# Reshaping a minibinder for an ABM domain-containing protein

The surface this minibinder covered was mostly helical, with one edge running onto a strand. It belonged to an ABM domain-containing protein from Pseudomonadota, and it mixed small residues such as glycine and alanine with aromatic rings and charged side chains.

Target sequence: MTGGALRASPAAPTYRLRNYNMANNLKTVAIFVARPGKAAELQALLSGMIAPSRAEAGNLRYDLWQDQTDPSRFVLDELYTDGEAVAAHRATPHFQAYASVINDLAERTAVTLNPVAVA

Starting binder: MTLKEFARQRYREYLGNVSELTIAAFSIVAKQVKDPEEFMKVFRNHFMEENAKDIDKAVEASLRIFLEVKAAE

Computed backbone of the complex, before any changes:
């Protein structure tokens, strides 16, 4: 319908702009389930990662989510410009500090993903 | 030969295939770190994030390459 309010549009430029960085971007999704009694500590640890991670040159997104029904489950939704940016993130002092304690607080599952069809 | 090219060759020899992310991580961390124990800690965390099937073997190979690099400096 009127999504074409701009039909003037040859949307090609917008489409191409979205594609120019996406081919190299890497996504990490990490799911955490707090160990019994550790949900508040886990949330504090993960919250402390947000500002320093977002300040990294290659970080495009670093968002913390909590499961709607299970308050012990959290998800980090991360996006990086490329593999060099992911590697740099893992080498930072804030990542290493987090890594040193995360297994005491939670069970963690993570995947690192290539784009297939992303906006 | 660049550090990445060297690392890629040695990883292929010691472990077989590794991701380009591992090669990138090696290039960054080997430049930042002098202490082998610090290097091992960072790389244990890296391989944990990568869901490596045998983290001990992967860290051992990484350390071996790191020491080869440091000996050549």
């Amino acid at each position: 319908m009127t999504g074409g309010a701009l039909r003037a549009s040859p949307a090609a430029p917008t489409y191409r702009l979205r594609n120019y960085n996406m081919a190299n971007n890497l996504k990490t999704v990490a799911i955490f389930v707090a160990r019994p009694g550790k949900a508040a500590e886990l949330q504090a640890l993960l919250s402390g990662m947000i500002a320093p991670s977002r300040a990294e040159a290659g970080n495009l997104r670093y968002d913390l989510w909590q499961d709607q029904t299970d308050p012990s489950r959290f998800v980090l939704d991360e996006l990086y410009t490329d593999g060099e940016a992911v590697a740099a993130h893992r080498a930072t002092p804030h990542f290493q500090a987090y890594a040193s304690v995360i297994n005491d607080l939670a069970e963690r599952t993570a995947v690192t993903l290539n784009p297939v069809a992303v906006a | 030969m660049t550090l990445k090219e060297f690392a890629r060759q040695r990883y292929r020899e010691y472990l077989g295939n590794v991701s380009e992310l591992t090669i990138a991580a090696f290039s960054i961390v080997a430049k930042q770190v002098k202490d082998p124990e610090e290097f091992m800690k960072v790389f244990r965390n890296h391989f944990m994030e990568e869901n490596a099937k045998d983290i001990d073997k992967a860290v051992e190979a990484s350390l071996r390459i790191f020491l080869e690099v440091k000996a050549a400096e």

Every structure and binding outcome here came from prediction, and none was checked by experiment.

The binder had 73 residues, so any higher number belongs to the target. At the start, Lys4 on its first helix formed a salt bridge with Glu84, while Leu21, Ala24 and Ile28 on its second lay along the target helix around Ala87. Its third helix met Arg90, Phe95, Gln96, Ala99 and Arg108. Each candidate was made from the running best and compared with it.

## Leucine in place of Ala24, phenylalanine in place of His46

With leucine at 24 and phenylalanine at 46, predicted binding improved relative to the starting design. On the second helix, Ala24 had touched only Glu84, whereas leucine also reached Gly83. On the third, His46 had hydrogen-bonded to Arg90, and phenylalanine rested against that arginine instead. Elsewhere, Val42 gained a backbone hydrogen bond with Gln96 and Leu21 lost contact with Ala87.

Both changes plausibly buried more nonpolar surface, but their contributions could not be separated. Both were carried forward.

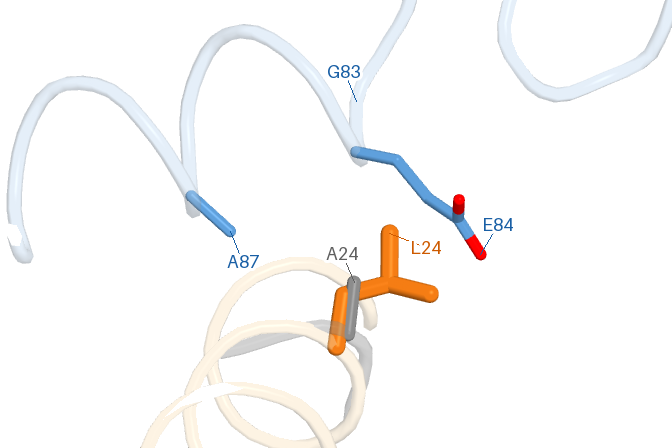
Leucine (orange) in place of Ala24 (gray), with the target's Gly83, Glu84 and Ala87 in blue. Here and below, any dashes link polar atoms that lie close in one sampled model; the discussion ignores those that don't recur across predictions.

## Proline in place of Leu24, tyrosine in place of Phe47

Should the binder carry this proline and tyrosine, the prediction ran, its affinity would fall steeply. Leu24 had covered Gly83 and Glu84, while Phe47 on the third helix had no consistent target contact. The candidate could not be placed reliably on the target. Proline lacks the backbone hydrogen that a helix needs, making it the likelier culprit, though tyrosine may have contributed.

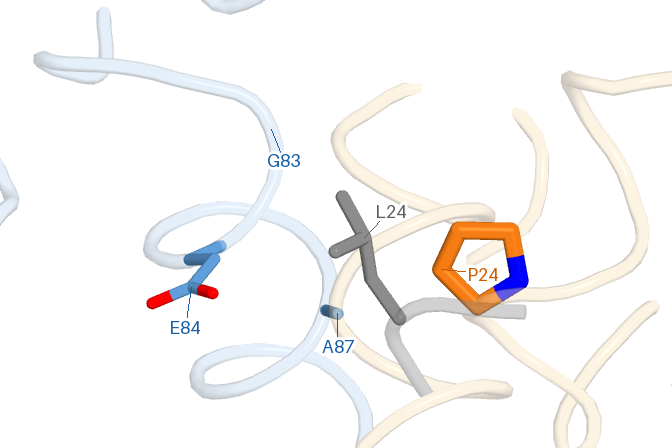
Proline in place of Leu24, overlaid on the earlier pose beside Gly83, Glu84 and Ala87.

## Phenylalanine in place of Ala25

For the Phe25 variant, the modelled interface bound better. Alanine on the second helix had only grazed Ala87, but the ring lay against Ala87, Arg90 and Ala91. It probably filled spare room over the two alanines and the hydrocarbon stem of the arginine. Leu21 traded Gly83 for Ala87, and Val42 and Asn45 lost some contact with Gln96. This candidate became the running best.

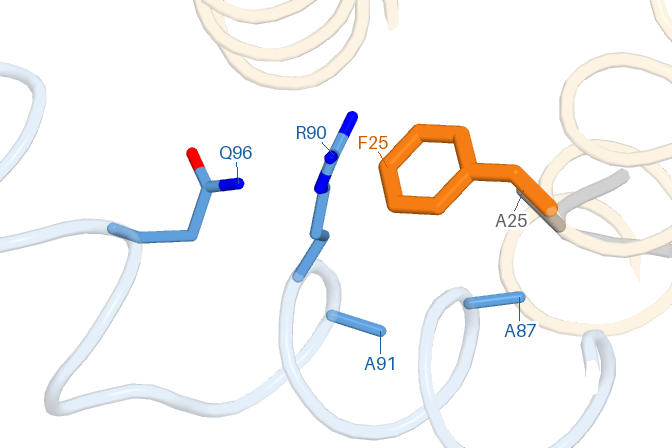
Phenylalanine in place of Ala25, with Ala87, Arg90 and Ala91.

## Glutamate in place of Leu21

With glutamate at 21, predicted binding deteriorated sharply relative to the running best. Leucine had covered Val86 and Ala87, and glutamate held on to Val86 alone. A carboxylate is costly to pull out of water, and this nonpolar patch presumably offered nothing in return. Leucine stayed.

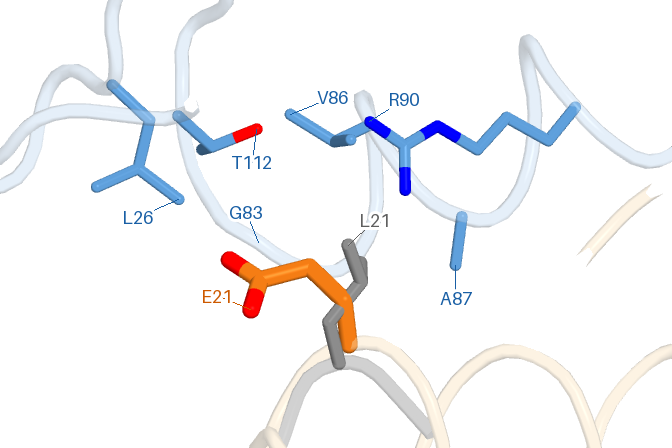
Glutamate in place of Leu21, with Gly83, Val86, Ala87 and Arg90.

## Glutamate in place of Phe46, glutamine in place of Asn51

If the binder carried Glu46 and Gln51, its affinity was expected to drop a long way. Phe46 had leaned on Arg90, and Asn51, in the loop after the third helix, had hydrogen-bonded to the backbone of Ala110. No trustworthy bound arrangement emerged, so the new contacts were unknown. An acid beside an arginine looks attractive, but losing the ring or disturbing the loop may have outweighed that.

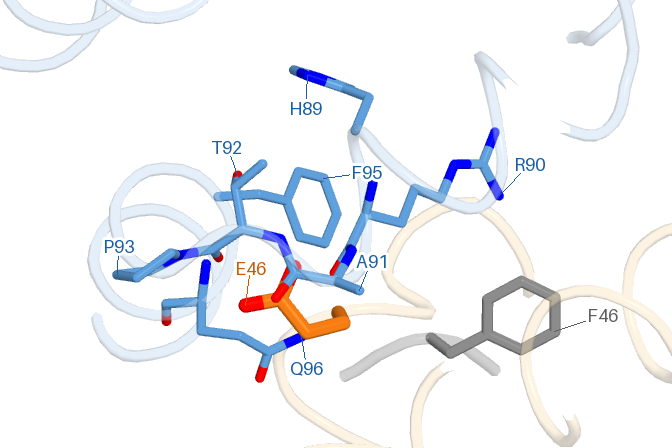
Glutamate in place of Phe46, overlaid on the earlier pose near Arg90, Phe95 and Gln96.

## Alanine in place of Val42, glutamate in place of Met48

For the variant with Ala42 and Glu48, the computed interface bound about as well as before. Both sat on the third helix. Alanine gave up most of valine's contact with Gln96, while Asn45 settled against that glutamine. Glutamate kept methionine's backbone hydrogen bond with Arg108 and added a hydrogen bond to Asn103. The effects may have been small or may have cancelled, and neither change was kept.

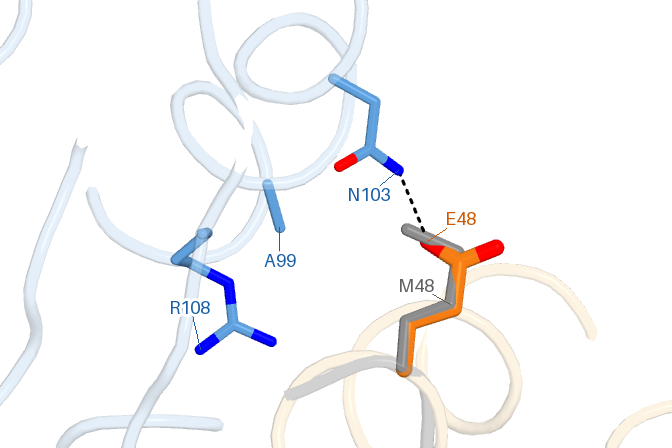
Glutamate in place of Met48, with Ala99, Asn103 and Arg108.

## Glutamate in place of Asp56

With glutamate at 56, predicted binding remained essentially unchanged. Neither acid made lasting contact with the target from this spot on the fourth helix, and the charge was the same, so the interface probably had little to respond to. Aspartate stayed.

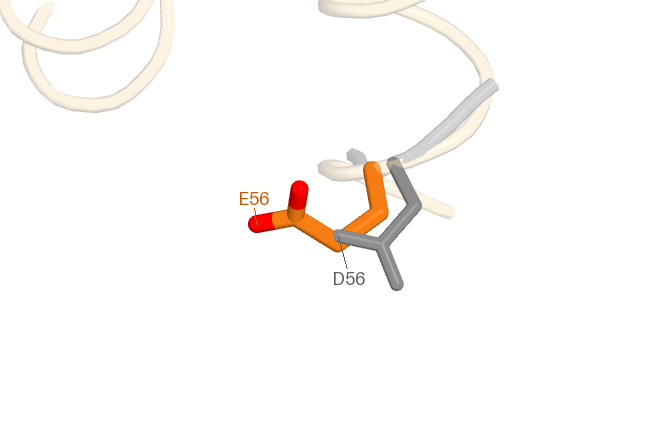
Glutamate in place of Asp56, with no target residue near enough to draw.

## Tyrosine in place of Leu24, valine in place of Ala30

Were the binder to carry Tyr24 and Val30, its predicted affinity would fall. Tyrosine touched Gly83 and Glu84 just as leucine had, and position 30, further along the second helix, stayed off the interface. The contacts did not explain the loss, although the ring may have been too bulky or valine less comfortable in a helix. Both were dropped.

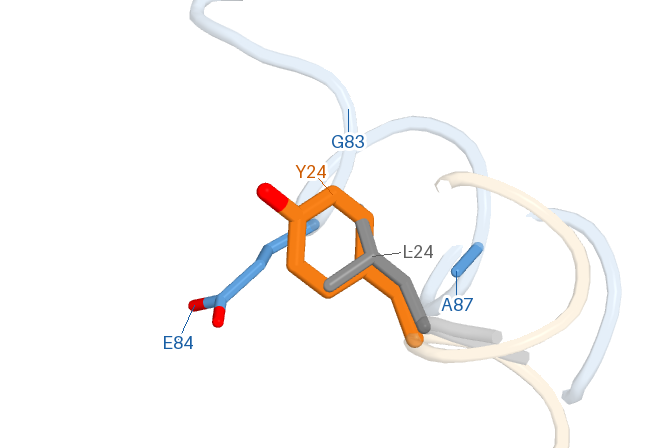
Tyrosine in place of Leu24, with Gly83, Glu84 and Ala87.

## Aspartate in place of Val33, tyrosine in place of Glu49

For the variant with Asp33 and Tyr49, the interface was predicted to bind better. Position 33, in a loop, had no regular target partner before or after. On the third helix, Glu49 had lain against Arg90 and Phe95 and formed a salt bridge with Arg108. Tyrosine gave up that bridge but nestled among Arg90, Phe95, Tyr98, Ile102 and Arg108, with a hydrogen bond to Tyr98 and a backbone hydrogen bond with Arg108.

Meanwhile, Asn45 gained contact with Ser100, and Met48 lost its backbone bond with Arg108. A ring with a polar tip seemed well suited to this partly aromatic pocket, though a contribution from aspartate could not be excluded. Both changes joined the running best.

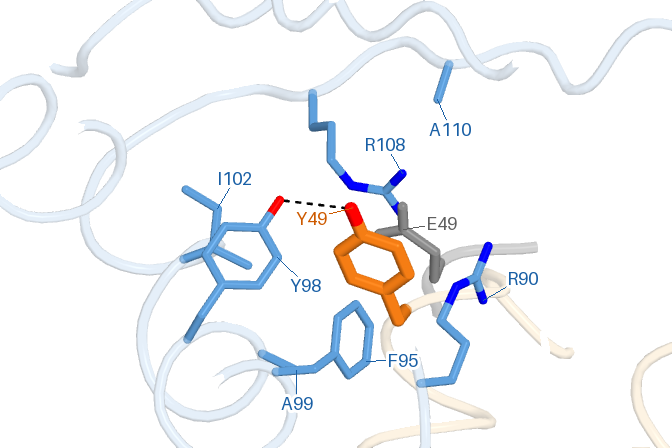
Tyrosine in place of Glu49, with Arg90, Phe95, Tyr98, Ile102 and Arg108.

## Serine in place of Val42

With serine at 42, modelled binding stayed about level with the running best. Valine's packing against Gln96 gave way to a backbone hydrogen bond with the same residue, apparently an even trade. Valine was retained.

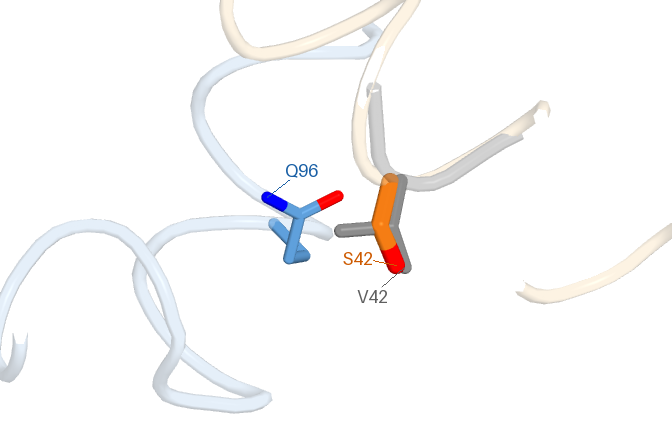
Serine in place of Val42, beside Gln96.

## Tyrosine in place of Lys4, glutamine in place of Tyr49

If the binder carried Tyr4 and Gln49, its affinity was predicted to fall heavily. Position 4 lost its salt bridge with Glu84 and found no replacement. Glutamine still touched Phe95 and Arg108 and hydrogen-bonded to Tyr98 and Arg108, but lacked the ring's packing against Arg90, Tyr98 and Ile102. The binder also shifted on the target. Hydrogen bonds may have been a poor substitute for the ring, but the missing salt bridge could have mattered too.

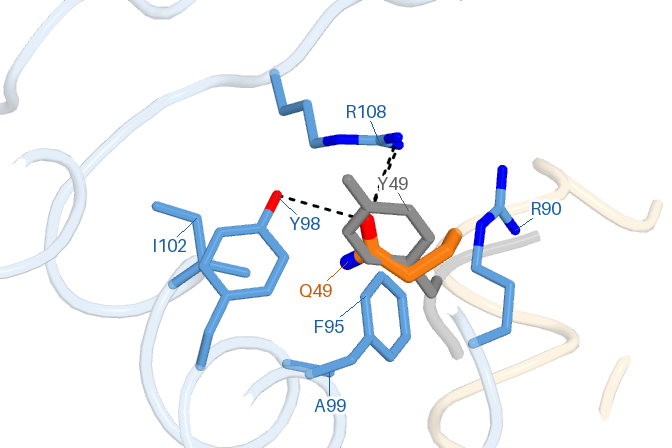
Glutamine in place of Tyr49, with Phe95, Tyr98, Ile102 and Arg108.

## Tyrosine in place of Leu24, glutamate in place of Tyr49

For the variant with Tyr24 and Glu49, the modelled interface bound worse. Tyrosine at 24 again kept leucine's partners, Gly83 and Glu84. Glutamate recovered the salt bridge with Arg108 but let go of Tyr98 and Ile102, and Asn45 left Ser100. The emptier pocket was the more visible loss, though either change could have hurt.

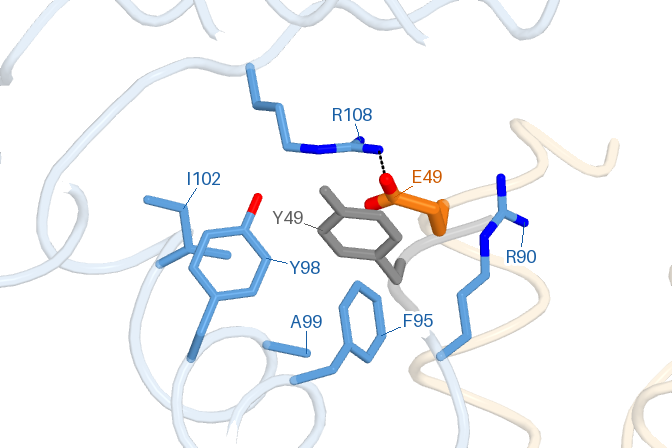
Glutamate in place of Tyr49, with Arg90, Phe95, Tyr98 and Arg108.

## Threonine in place of Asp35, glutamate in place of Tyr49

With threonine at 35 and glutamate at 49, computed binding deteriorated relative to the running best. Loop position 35 engaged the target in neither form, while glutamate again exchanged Tyr98 and Ile102 for the Arg108 salt bridge. Since Asp33 was still present, this suggested that Tyr49 lay behind the earlier gain, provided threonine was harmless.

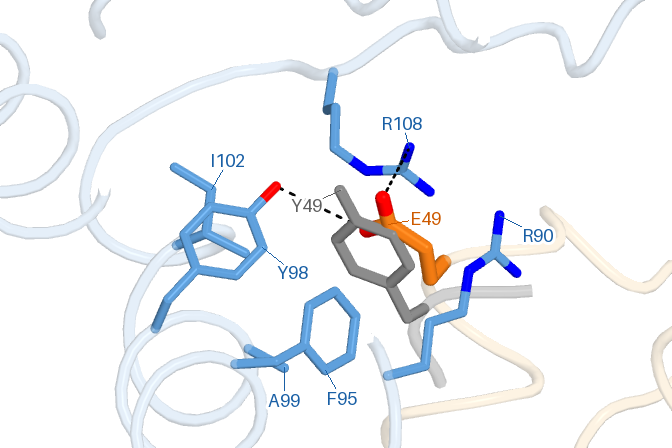
Glutamate in place of Tyr49, with Tyr98, Ile102 and Arg108.

## Methionine in place of Ile28

Should the binder carry methionine at 28, the calculation indicated, its affinity would decline. Both side chains reached from the second helix to Ala87 and Ala88, so the contacts gave no explanation. Compact, branched isoleucine may have fitted the alanines more snugly than a flexible chain could. It stayed.

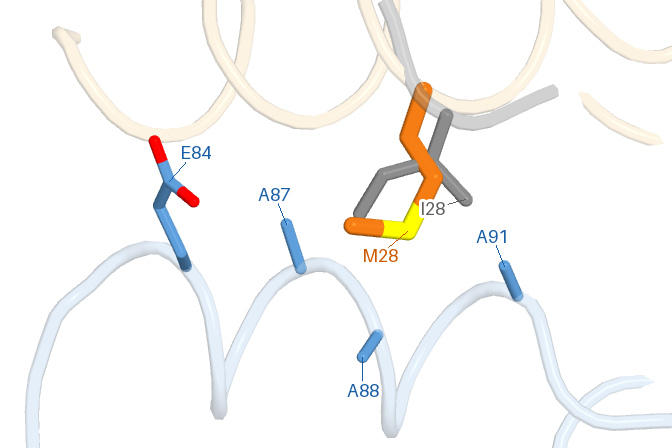
Methionine in place of Ile28, with Glu84, Ala87, Ala88 and Ala91.

## Tyrosine in place of Val29, tryptophan in place of Tyr49

For the variant with Tyr29 and Trp49, the interface was predicted to bind far worse. Val29 on the second helix had only brushed Ala91, whereas tyrosine pressed against it and hydrogen-bonded to its backbone. Tryptophan kept much of the packing at 49 and added Ala99, but lost Ile102 and the hydrogen bonds with Tyr98 and Arg108. The pocket may have needed tyrosine's shape and hydroxyl, or the new ring at 29 may have crowded the interface.

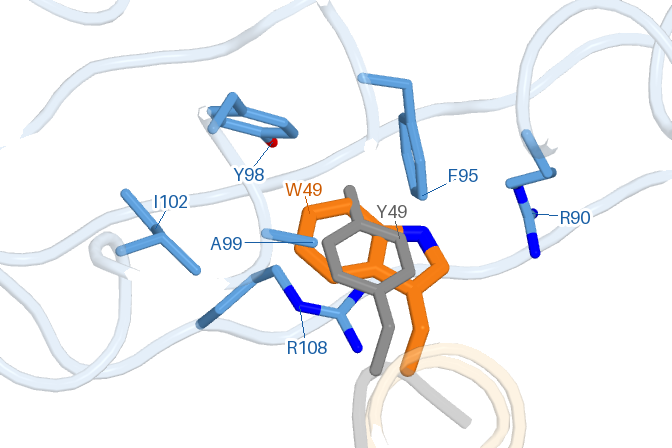
Tryptophan in place of Tyr49, with Phe95, Tyr98, Ala99 and Ile102.

## Isoleucine in place of Leu21, lysine in place of Ile28

With isoleucine at 21 and lysine at 28, predicted binding deteriorated greatly. Position 21 kept Val86, lost Ala87 and picked up Gly83 and Arg90. Lysine still lay over Ala87 and Ala88 and added a salt bridge with Glu84. That bridge apparently could not make up for a charge near the alanines, the altered branching at 21, or both.

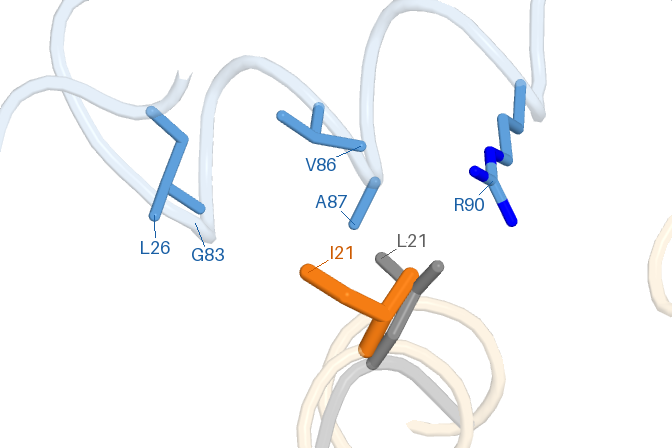
Isoleucine in place of Leu21, with Gly83, Val86, Ala87 and Arg90.

## Histidine in place of Val42

If the binder carried histidine at 42, its affinity was expected to hold roughly steady. Histidine rested on Gln96 as valine had, another sign that this position was tolerant. The running best remained as it was.

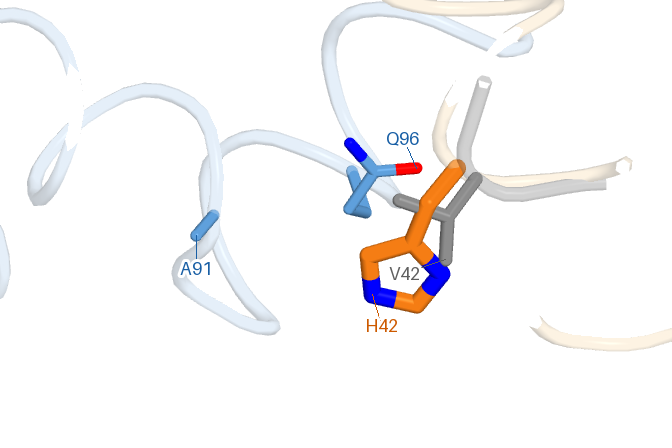
Histidine in place of Val42, with Ala91 and Gln96.

## Valine in place of Ile28, glutamate in place of Tyr49

For the variant with Val28 and Glu49, the computed interface bound much worse. Isoleucine had covered Ala87 and Ala88, but the shorter valine only skimmed Ala87 and Ala91. Glutamate paired with Arg108 while losing Tyr98 and Ile102, and Met48 regained its backbone bond with Arg108. The drop exceeded those of the earlier returns to Glu49, suggesting that shortening residue 28 had its own cost.

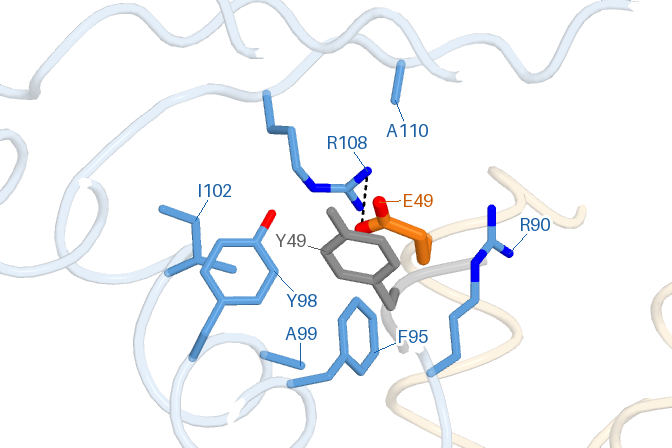
Glutamate in place of Tyr49, with Phe95, Tyr98, Arg108 and Ala110.

## Isoleucine in place of Val29, glutamate in place of Tyr49

With isoleucine at 29 and glutamate at 49, predicted binding weakened relative to the running best. Isoleucine made fuller contact with Ala91 than valine had, and Asn51 regained its hydrogen bond to the Ala110 backbone. Glutamate once more bridged to Arg108 without reaching Tyr98 or Ile102, a loss those gains seemingly could not cover. Neither change was kept.

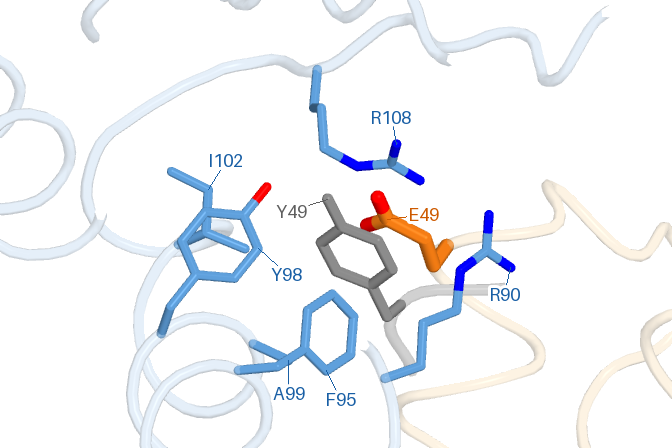
Glutamate in place of Tyr49, with Arg90, Tyr98, Ile102 and Arg108.

## What this target wants from a binder

The best design overall carried leucine in place of Ala24, phenylalanine in place of both Ala25 and His46, aspartate in place of Val33, and tyrosine in place of Glu49. It was predicted to bind far better than the starting design, and its interface was modelled with confidence.

Final binder: MTLKEFARQRYREYLGNVSELTILFFSIVAKQDKDPEEFMKVFRNFFMYENAKDIDKAVEASLRIFLEVKAAE

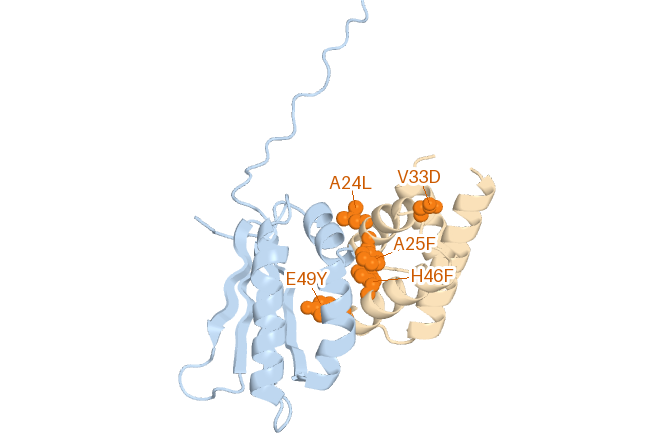
The final complex, with the target in pale blue, the binder in pale orange and the changed side chains as orange spheres.

The predictions favored a nonpolar face on the binder's second helix, laid over the target from Gly83 to Ala91. That meant leucines at 21 and 24, phenylalanine at 25 and isoleucine at 28, with single changes supporting the choices at 21, 25 and 28. On the third helix, they favored tyrosine at 49, reaching Ile102 and hydrogen-bonding to Tyr98, and phenylalanine at 46, though both were tested only alongside other changes. Salt bridges from Lys4 to Glu84 and from Glu50 to Arg90 completed the interface, while positions 42 and 56 tolerated what was tried.

The predictions argued against an acid at 21 and methionine at 28. With the less certain evidence of paired changes, they also disfavored proline or tyrosine at 24, lysine or valine at 28, an acid at 46, and glutamate, glutamine or tryptophan at 49. On this surface, they generally preferred a side chain that fitted closely to one that offered an extra salt bridge.